Designing a helical minibinder against an SF0329 family protein from Clostridioides

The problem at this site is one of mixed chemistry. The target, an SF0329 family protein from Clostridioides, offers a helical surface rich in phenylalanine, leucine and isoleucine, which favors greasy partners. Around that surface sit acidic and basic residues that a badly placed charge could offend and a well placed one could use. A binder has to cover the first without mishandling the second.

Every structure and every binding outcome here was computed by a model judging the interface, not measured. Whether any of these designs really binds is unknown.

Target sequence: MVNKNGFFNEFDFYEAVNICLNISIEDAIKSYNILVKSLVMLDKRLGKRRLKNIYEDIEKENNLVKKFYNIRVESENMILKKNA

Starting minibinder, 76 residues: MSEAERAIYAFFHMLEQLPKKQARKAVKVLLSAFNPDYSEEDFDKLSDEELFELAIRVFGRFSDSPFVDRFIKKFR

Backbone model:
């Protein structure tokens, strides 16, 4: 019922960016902070191999995370298939 | 510089690494997430400069900062 992403304010945004700068990509991908998960999709340290791996489970993610993931995939011109 | 300023610089640096189309999409998604009365489509009529200036104002209160001027020039 209650969606996980709620409303964000600017302090939620500042916190999320700082977390992204100070943790590993692996920890950011697994974060419980929806904004951190969303922002890490734009981080170039997260390469195409990991983007392909994330594709397997992306539909289970919050809509904000999915939107940022799709933006990143589009920017990389990737073609994604679940069955390789 | 403040923690907020650092965060804003880092975020817009990430956006600069994207093609403008995707950077614009990312900004619209975030602005919609901060205000439930707006959808991504509500921002479609803004120019790139207007959109990024709005985002800077919303995310970090840099309206008087030289950062805003330099960043906007990069997106012209």
């Amino acid at each position: 019922m209650v969606n996980k992403n709620g409303f964000f304010n600017e302090f939620d945004f500042y916190e999320a960016v700082n977390i992204c700068l100070n943790i590993s990509i692996e920890d950011a991908i697994k974060s419980y902070n929806i904004l951190v998960k969303s922002l890490v999709m734009l981080d170039k340290r997260l390469g195409k191999r990991r983007l392909k791996n994330i594709y397997e489970d992306i539909e289970k993610e919050n809509n904000l995370v999915k939107k940022f993931y799709n933006i990143r995939v589009e920017s990389e011109n990737m073609i994604l298939k679940k069955n390789a | 510089m403040s923690e907020a300023e650092r965060a804003i610089y880092a975020f817009f640096h990430m956006l600069e690494q994207l093609p403008k189309k995707q950077a614009r999409k990312a900004v619209k998604v975030l602005l919609s997430a901060f205000n439930p009365d707006y959808s991504e489509e509500d921002f479609d009529k803004l120019s790139d400069e207007e959109l990024f200036e709005l985002a800077i104002r919303v995310f970090g209160r840099f309206s008087d900062s030289p950062f805003v001027d330099r960043f906007i020039k990069k997106f012209r």

In the starting model, the binder's first helix ran along the target's Phe13, Tyr14, Val17, Leu21, Leu39 and Leu42. Its second helix covered the target's Phe8, Phe68 and Ile71, and its Lys25 formed a salt bridge with the target's Glu74. Further along, the binder's Glu40 paired with the target's Lys67, and its Phe59, on the fourth helix, met Phe13. Each variant below carried its substitutions on the working design, meaning the best one so far.

1. The first variant was p.Ala7Ser, in the middle of the binder's first helix. All told, it was predicted to bind the target no differently. Ala7 had rested against the target's Tyr14 and Val17, and Ser7 did the same. The added hydroxyl was small, which probably explains why so little changed. The working design kept Ala7.

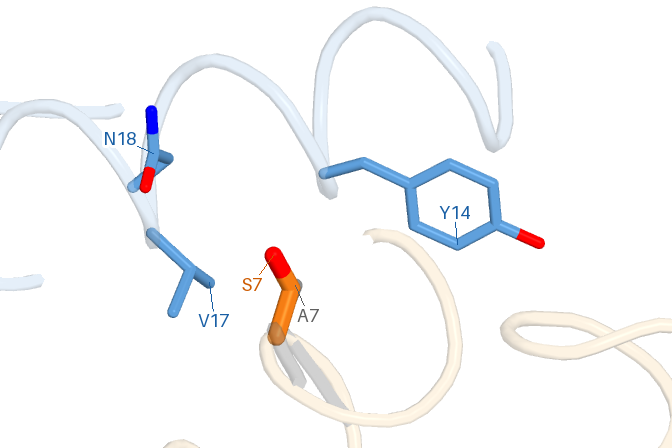
Close-up of p.Ala7Ser, with the old side chain in gray, the new one in orange and the target's Tyr14, Val17 and Asn18 in blue. These views use one predicted model apiece and draw its polar contacts as dashes; only those that persist from model to model count as bonds in the text.

2. The next variant paired p.Glu3Ile, near the start of helix 1, with p.Phe34Met, at the end of helix 2. The sequence containing both was predicted to bind the target more tightly. Glu3 had only grazed the target's Asn18, and Ile3 made no lasting contact. Met34 stayed against the target's Phe8, Asn9 and Glu10 but gave up Phe13, which the binder's Ile8 also released. The contacts therefore don't explain the gain, and neither substitution can claim it alone. Both were carried forward.

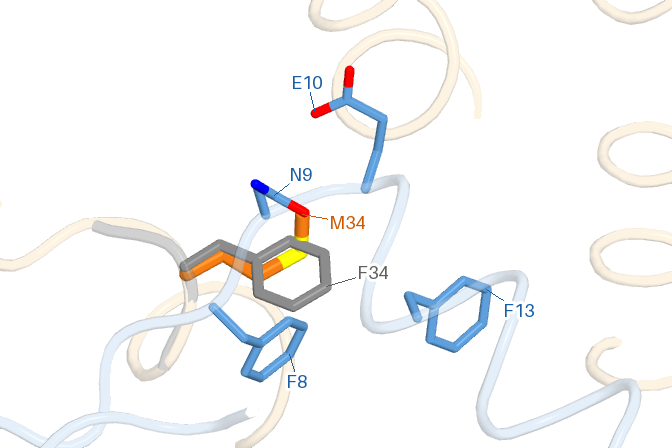
Close-up of p.Phe34Met, with the target's Phe8, Asn9, Glu10 and Phe13.

3. Another pair followed: p.Met14Val on helix 1 and p.Ala26Asp on helix 2. What they produced together, where the target is concerned, was far weaker predicted binding. Met14 had covered the target's Leu42, while Ala26 sat at the margin of Leu42, Phe68 and Ile71. The model could not place the variant reliably, so its new contacts can't be read. An acidic side chain beside those greasy residues is a plausible culprit, but the shorter Val14 came with it and the two can't be separated. Neither was kept.

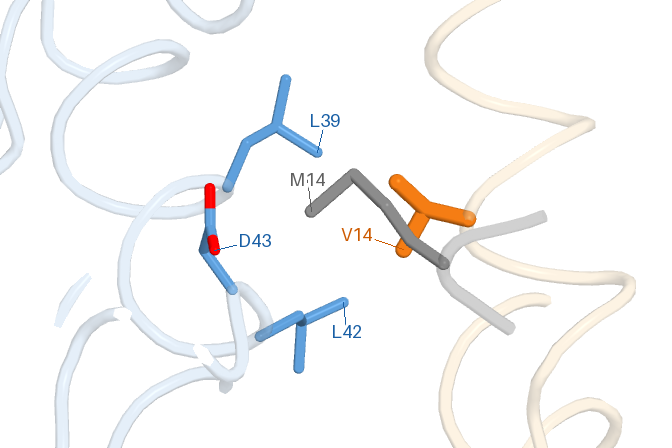
Close-up of p.Met14Val, laid onto the earlier design's pose, with the target's Leu39, Leu42 and Asp43.

4. Then came p.Phe11Tyr, at the center of helix 1. Basically, it pushed predicted binding downward. Phe11 had lain against the target's Phe13 and Leu39, and Tyr11 kept both. Elsewhere, the binder's Arg61 gained a salt bridge with the target's Glu10, while its Leu30 lost Phe68. The likeliest cost was tyrosine's polar hydroxyl in greasy surroundings. Phe11 stayed.

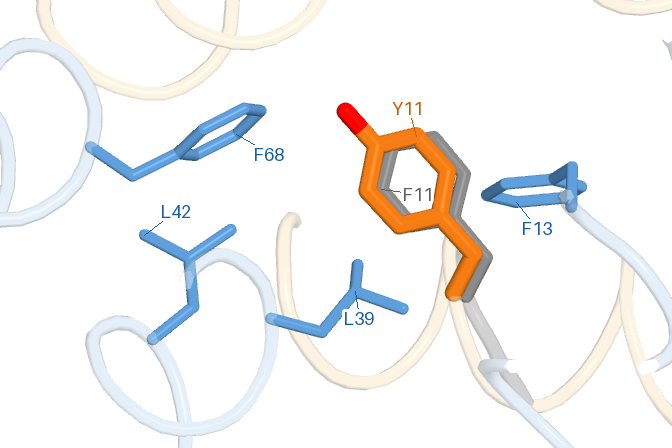
Close-up of p.Phe11Tyr, with the target's Phe13, Leu39, Leu42 and Phe68.

5. On the binder's fourth helix, the substitution was p.Phe59Arg. With it made, recognition of the target was predicted to deteriorate. Phe59 had touched the target's Phe13, and its backbone had hydrogen-bonded to Tyr14. Arg59 lay against Glu10 and Tyr14 instead, without that hydrogen bond, and the binder's Leu30 again lost Phe68. A charged side chain probably replaced a greasy one poorly here, even with acidic Glu10 close by. The working design kept Phe59.

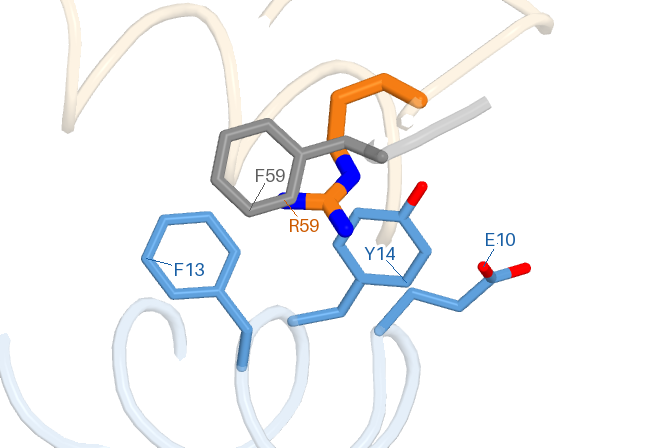
Close-up of p.Phe59Arg, with the target's Glu10, Phe13 and Tyr14.

6. Position 7 came up again, this time as p.Ala7Val. When it was introduced into the working design, predicted binding was left essentially unchanged. Val7 held the target's Tyr14 and Val17, as Ala7 had, and also reached Asn18. That extra neighbor is polar, so a greasy valine may have gained little from it. Ala7 remained.

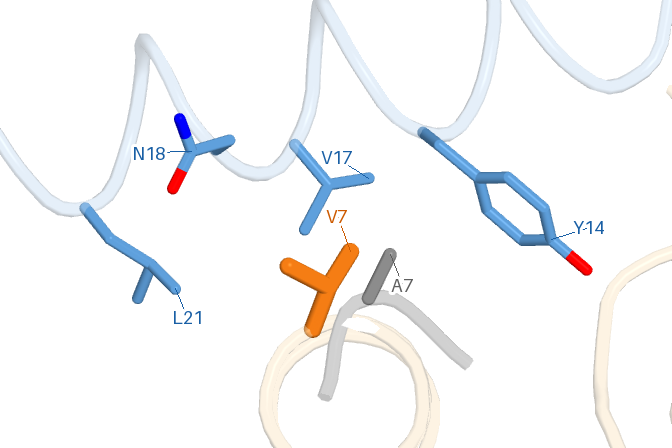
Close-up of p.Ala7Val, with the target's Tyr14, Val17, Asn18 and Leu21.

7. One residue earlier on helix 1, the variant was p.Arg6Gln. All told, it was predicted to bind the target no differently. Arg6 had only skimmed the target's Asn18 and Leu21, and Gln6 had no settled contact at all. The binder's Ile8 also let go of Tyr14. Since Arg6 was hardly engaged, there was probably little to lose by removing its charge. Arg6 was retained.

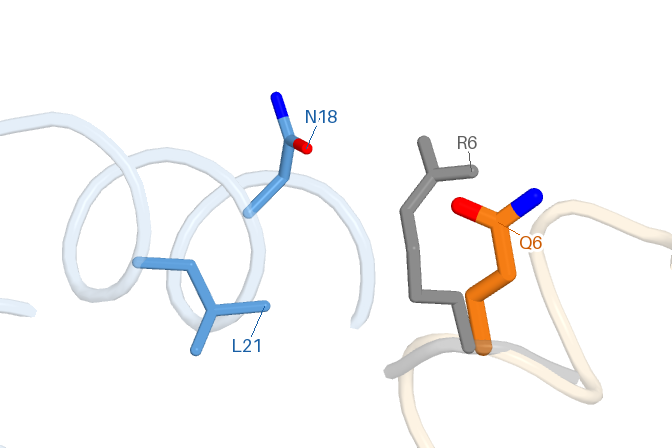
Close-up of p.Arg6Gln, with the target's Asn18 and Leu21.

8. In the loop after helix 1, the substitution was p.Leu18Lys. The sequence containing it was predicted to bind the target more loosely. Leu18 had covered the target's Leu42. Lys18 still touched that residue, and its side chain hydrogen-bonded to Leu42's backbone, but its positive charge came close to the target's Arg72. Arg61 of the binder gained a salt bridge with Glu10, and Pro19 lost Ser75. Repulsion between like charges may have outweighed the new bonds. Leu18 stayed.

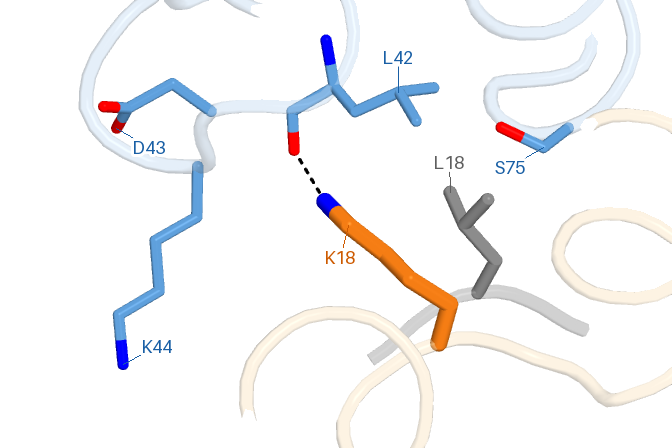
Close-up of p.Leu18Lys, with the target's Leu42, Asp43, Lys44 and Ser75.

9. Late in helix 2, the variant was p.Ala33Leu. What it produced, where the target is concerned, was unaltered predicted binding. Ala33 had sat against the target's Phe8. Leu33 kept that contact, added Leu64, and showed a hydrogen bond between its own backbone and Phe8's. The greasy side chain evidently fitted, though the added contact brought no predicted benefit, and the contacts don't say why. Ala33 was kept.

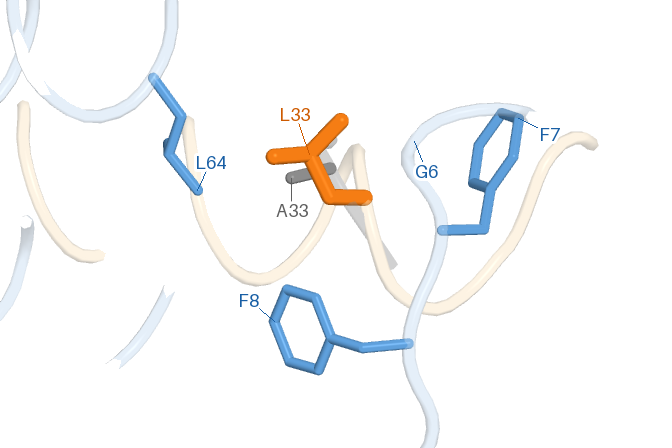
Close-up of p.Ala33Leu, with the target's Gly6, Phe7, Phe8 and Leu64.

10. Position 11 returned as p.Phe11Met. Basically, it pushed predicted binding nowhere. Met11 held the target's Phe13 but gave up Leu39. Around it, the binder's Ile3 picked up Tyr14 and its Ala7 picked up Phe13, while Ile8 lost Tyr14. Methionine is also nonpolar, which may be why it passed where tyrosine had not. Phe11 remained in the working design.

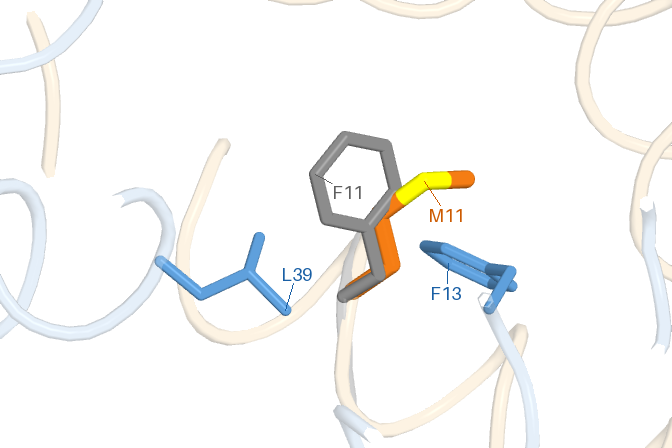
Close-up of p.Phe11Met, with the target's Phe13 and Leu39.

11. Near the start of helix 1, the substitution was p.Ile3Phe. With it made, recognition of the target was predicted to continue unaltered. Ile3 had no lasting contact, whereas Phe3 lay against the target's Tyr14 and Asn18. The binder's Arg61 also met Glu10 through a salt bridge. More contact brought no predicted gain, perhaps because this end of the helix matters little. Ile3 stayed.

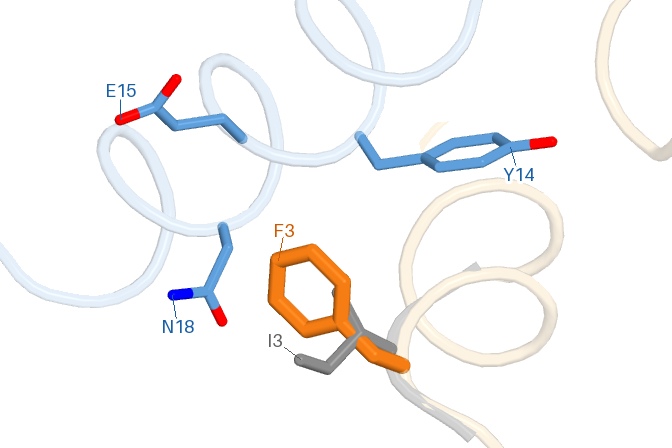
Close-up of p.Ile3Phe, with the target's Tyr14, Glu15 and Asn18.

12. Back on helix 4, the variant was p.Phe59Leu. When it was introduced into the working design, predicted binding to the target was improved. Leu59 preserved what Phe59 had: contact with the target's Phe13 and a hydrogen bond from its backbone to Tyr14. The binder's Leu30 lost Phe68. Leucine is smaller yet still greasy, which fits the site, but the contacts don't show why it should beat phenylalanine. Leu59 was carried forward.

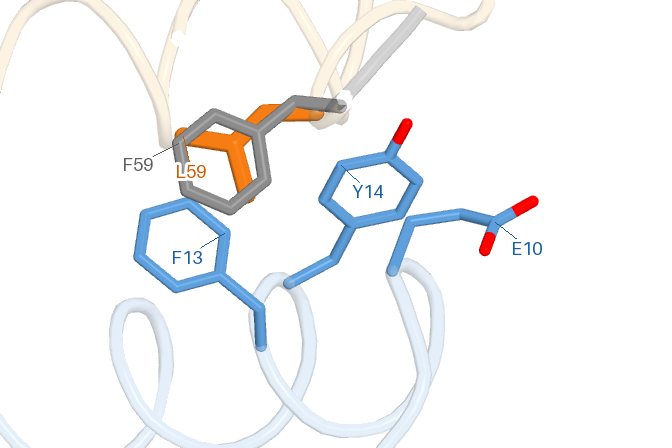
Close-up of p.Phe59Leu, with the target's Glu10, Phe13 and Tyr14.

13. Position 33 was revisited with p.Ala33Phe. All told, this variant was predicted to bind the target more strongly. Ala33 had touched only Phe8, with a hydrogen bond between the two backbones. Phe33 kept both features and spread onto the target's Asn63, Leu64 and Lys67. The larger aromatic side chain probably helped by covering more of this surface than alanine could. Phe33 joined the working design.

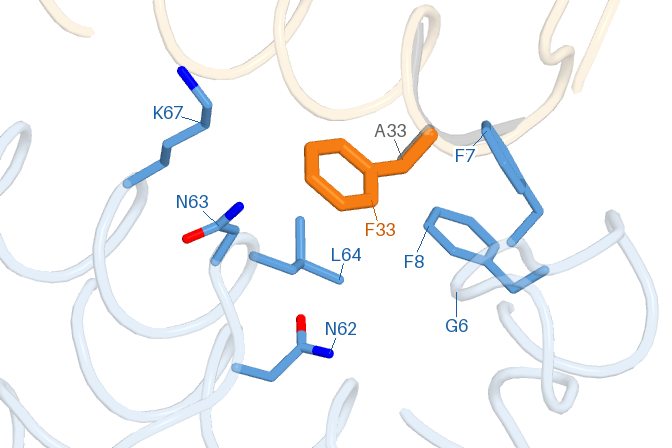
Close-up of p.Ala33Phe, with the target's Gly6, Phe7, Phe8, Asn62, Asn63, Leu64 and Lys67.

14. Next door, the substitution was p.Ser32Ala. The sequence containing it was predicted to bind the target more loosely. Ser32 had come only marginally near the target's Phe7, and Ala32 had no lasting contact. The binder's Ala7, far off on helix 1, lost Phe13. Such small changes don't account for the drop, so the cause stays open. Ser32 was kept.

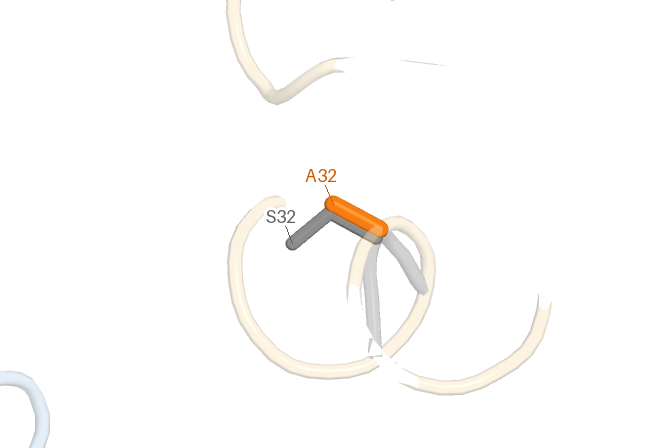
Close-up of p.Ser32Ala, where no target residue is close enough to be drawn.

15. Position 14 came back alone, as p.Met14Lys. What it produced, where the target is concerned, was unaltered predicted binding. Met14 had touched the target's Leu42 and Asp43. Lys14 still lay on Leu42 and formed a salt bridge with Asp43. That pairing of opposite charges may have made up for the lost greasy side chain. Met14 stayed.

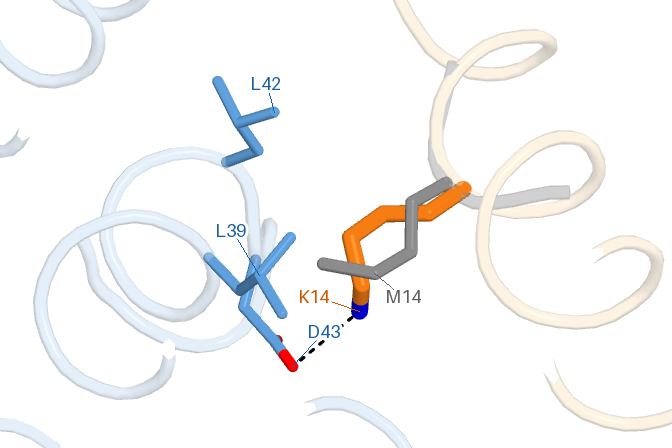
Close-up of p.Met14Lys, with the target's Leu39, Leu42 and Asp43.

16. In the loop between helices 1 and 2, the variant was p.Pro19Lys. Basically, it pushed predicted binding nowhere. Pro19 had rested on the target's Ser75. Lys19 did too, added a hydrogen bond from its backbone to Ser75, and formed another with Asn77. The binder's Leu18 also reached Ser75, and its Ala26 reached Ile71. These polar gains perhaps counted for little at the rim. Pro19 was retained.

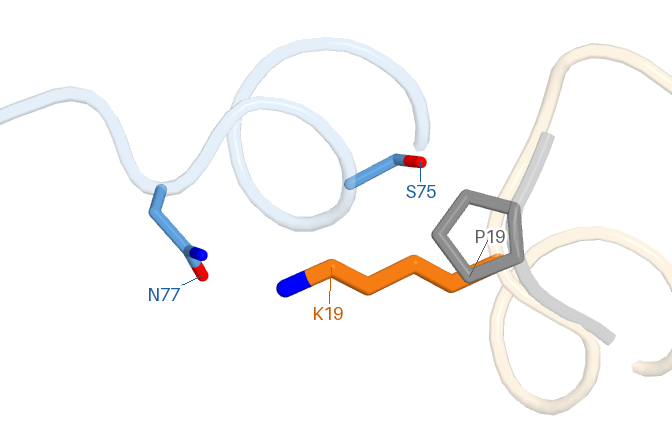
Close-up of p.Pro19Lys, with the target's Ser75 and Asn77.

The best design overall was therefore the one reached with p.Ala33Phe, which also carried p.Glu3Ile, p.Phe34Met and p.Phe59Leu. It was predicted to bind far more strongly than the starting design.

Final design: MSIAERAIYAFFHMLEQLPKKQARKAVKVLLSFMNPDYSEEDFDKLSDEELFELAIRVLGRFSDSPFVDRFIKKFR

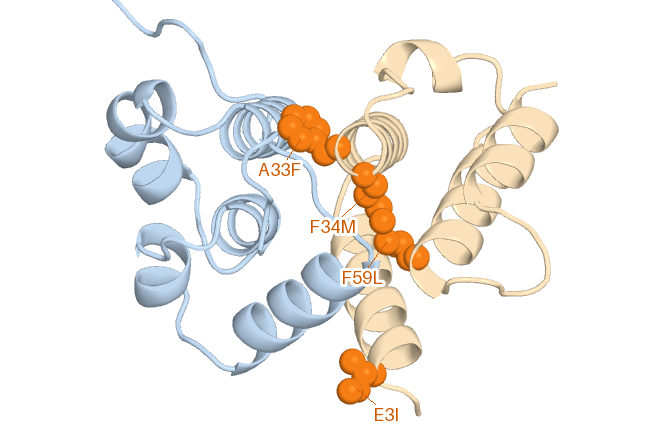
The whole final complex, target in pale blue and binder in pale orange, with the side chains that differ from the start shown as orange spheres.

What did this target want from a binder? The predictions favored greasy side chains over its greasy helices. At binder position 59, facing the target's Phe13, leucine did better than phenylalanine, and arginine did worse. At position 33, a broad aromatic over Phe8, Asn63, Leu64 and Lys67 was favored, whereas leucine had merely matched alanine. Position 11 accepted phenylalanine or methionine against Phe13, but not tyrosine's hydroxyl. Position 18 favored leucine on Leu42, and lysine near Arg72 was best avoided.

Other positions were more forgiving. Position 14 took methionine or, beside Asp43, lysine. Position 7 tolerated alanine, serine or valine, and changes at 6 and 19 made no predicted difference. Position 3 took isoleucine or phenylalanine alike, though the gain that arrived with Ile3 and Met34 belongs to the pair. The failure of Val14 with Asp26 is likewise shared, so an acid at 26 is a suspect, not a proven fault. Serine at 32 was worth keeping, for reasons the contacts don't reveal. The salt bridges from Lys25 to the target's Glu74 and from Glu40 to its Lys67 persisted in the final model, but no variant tested them.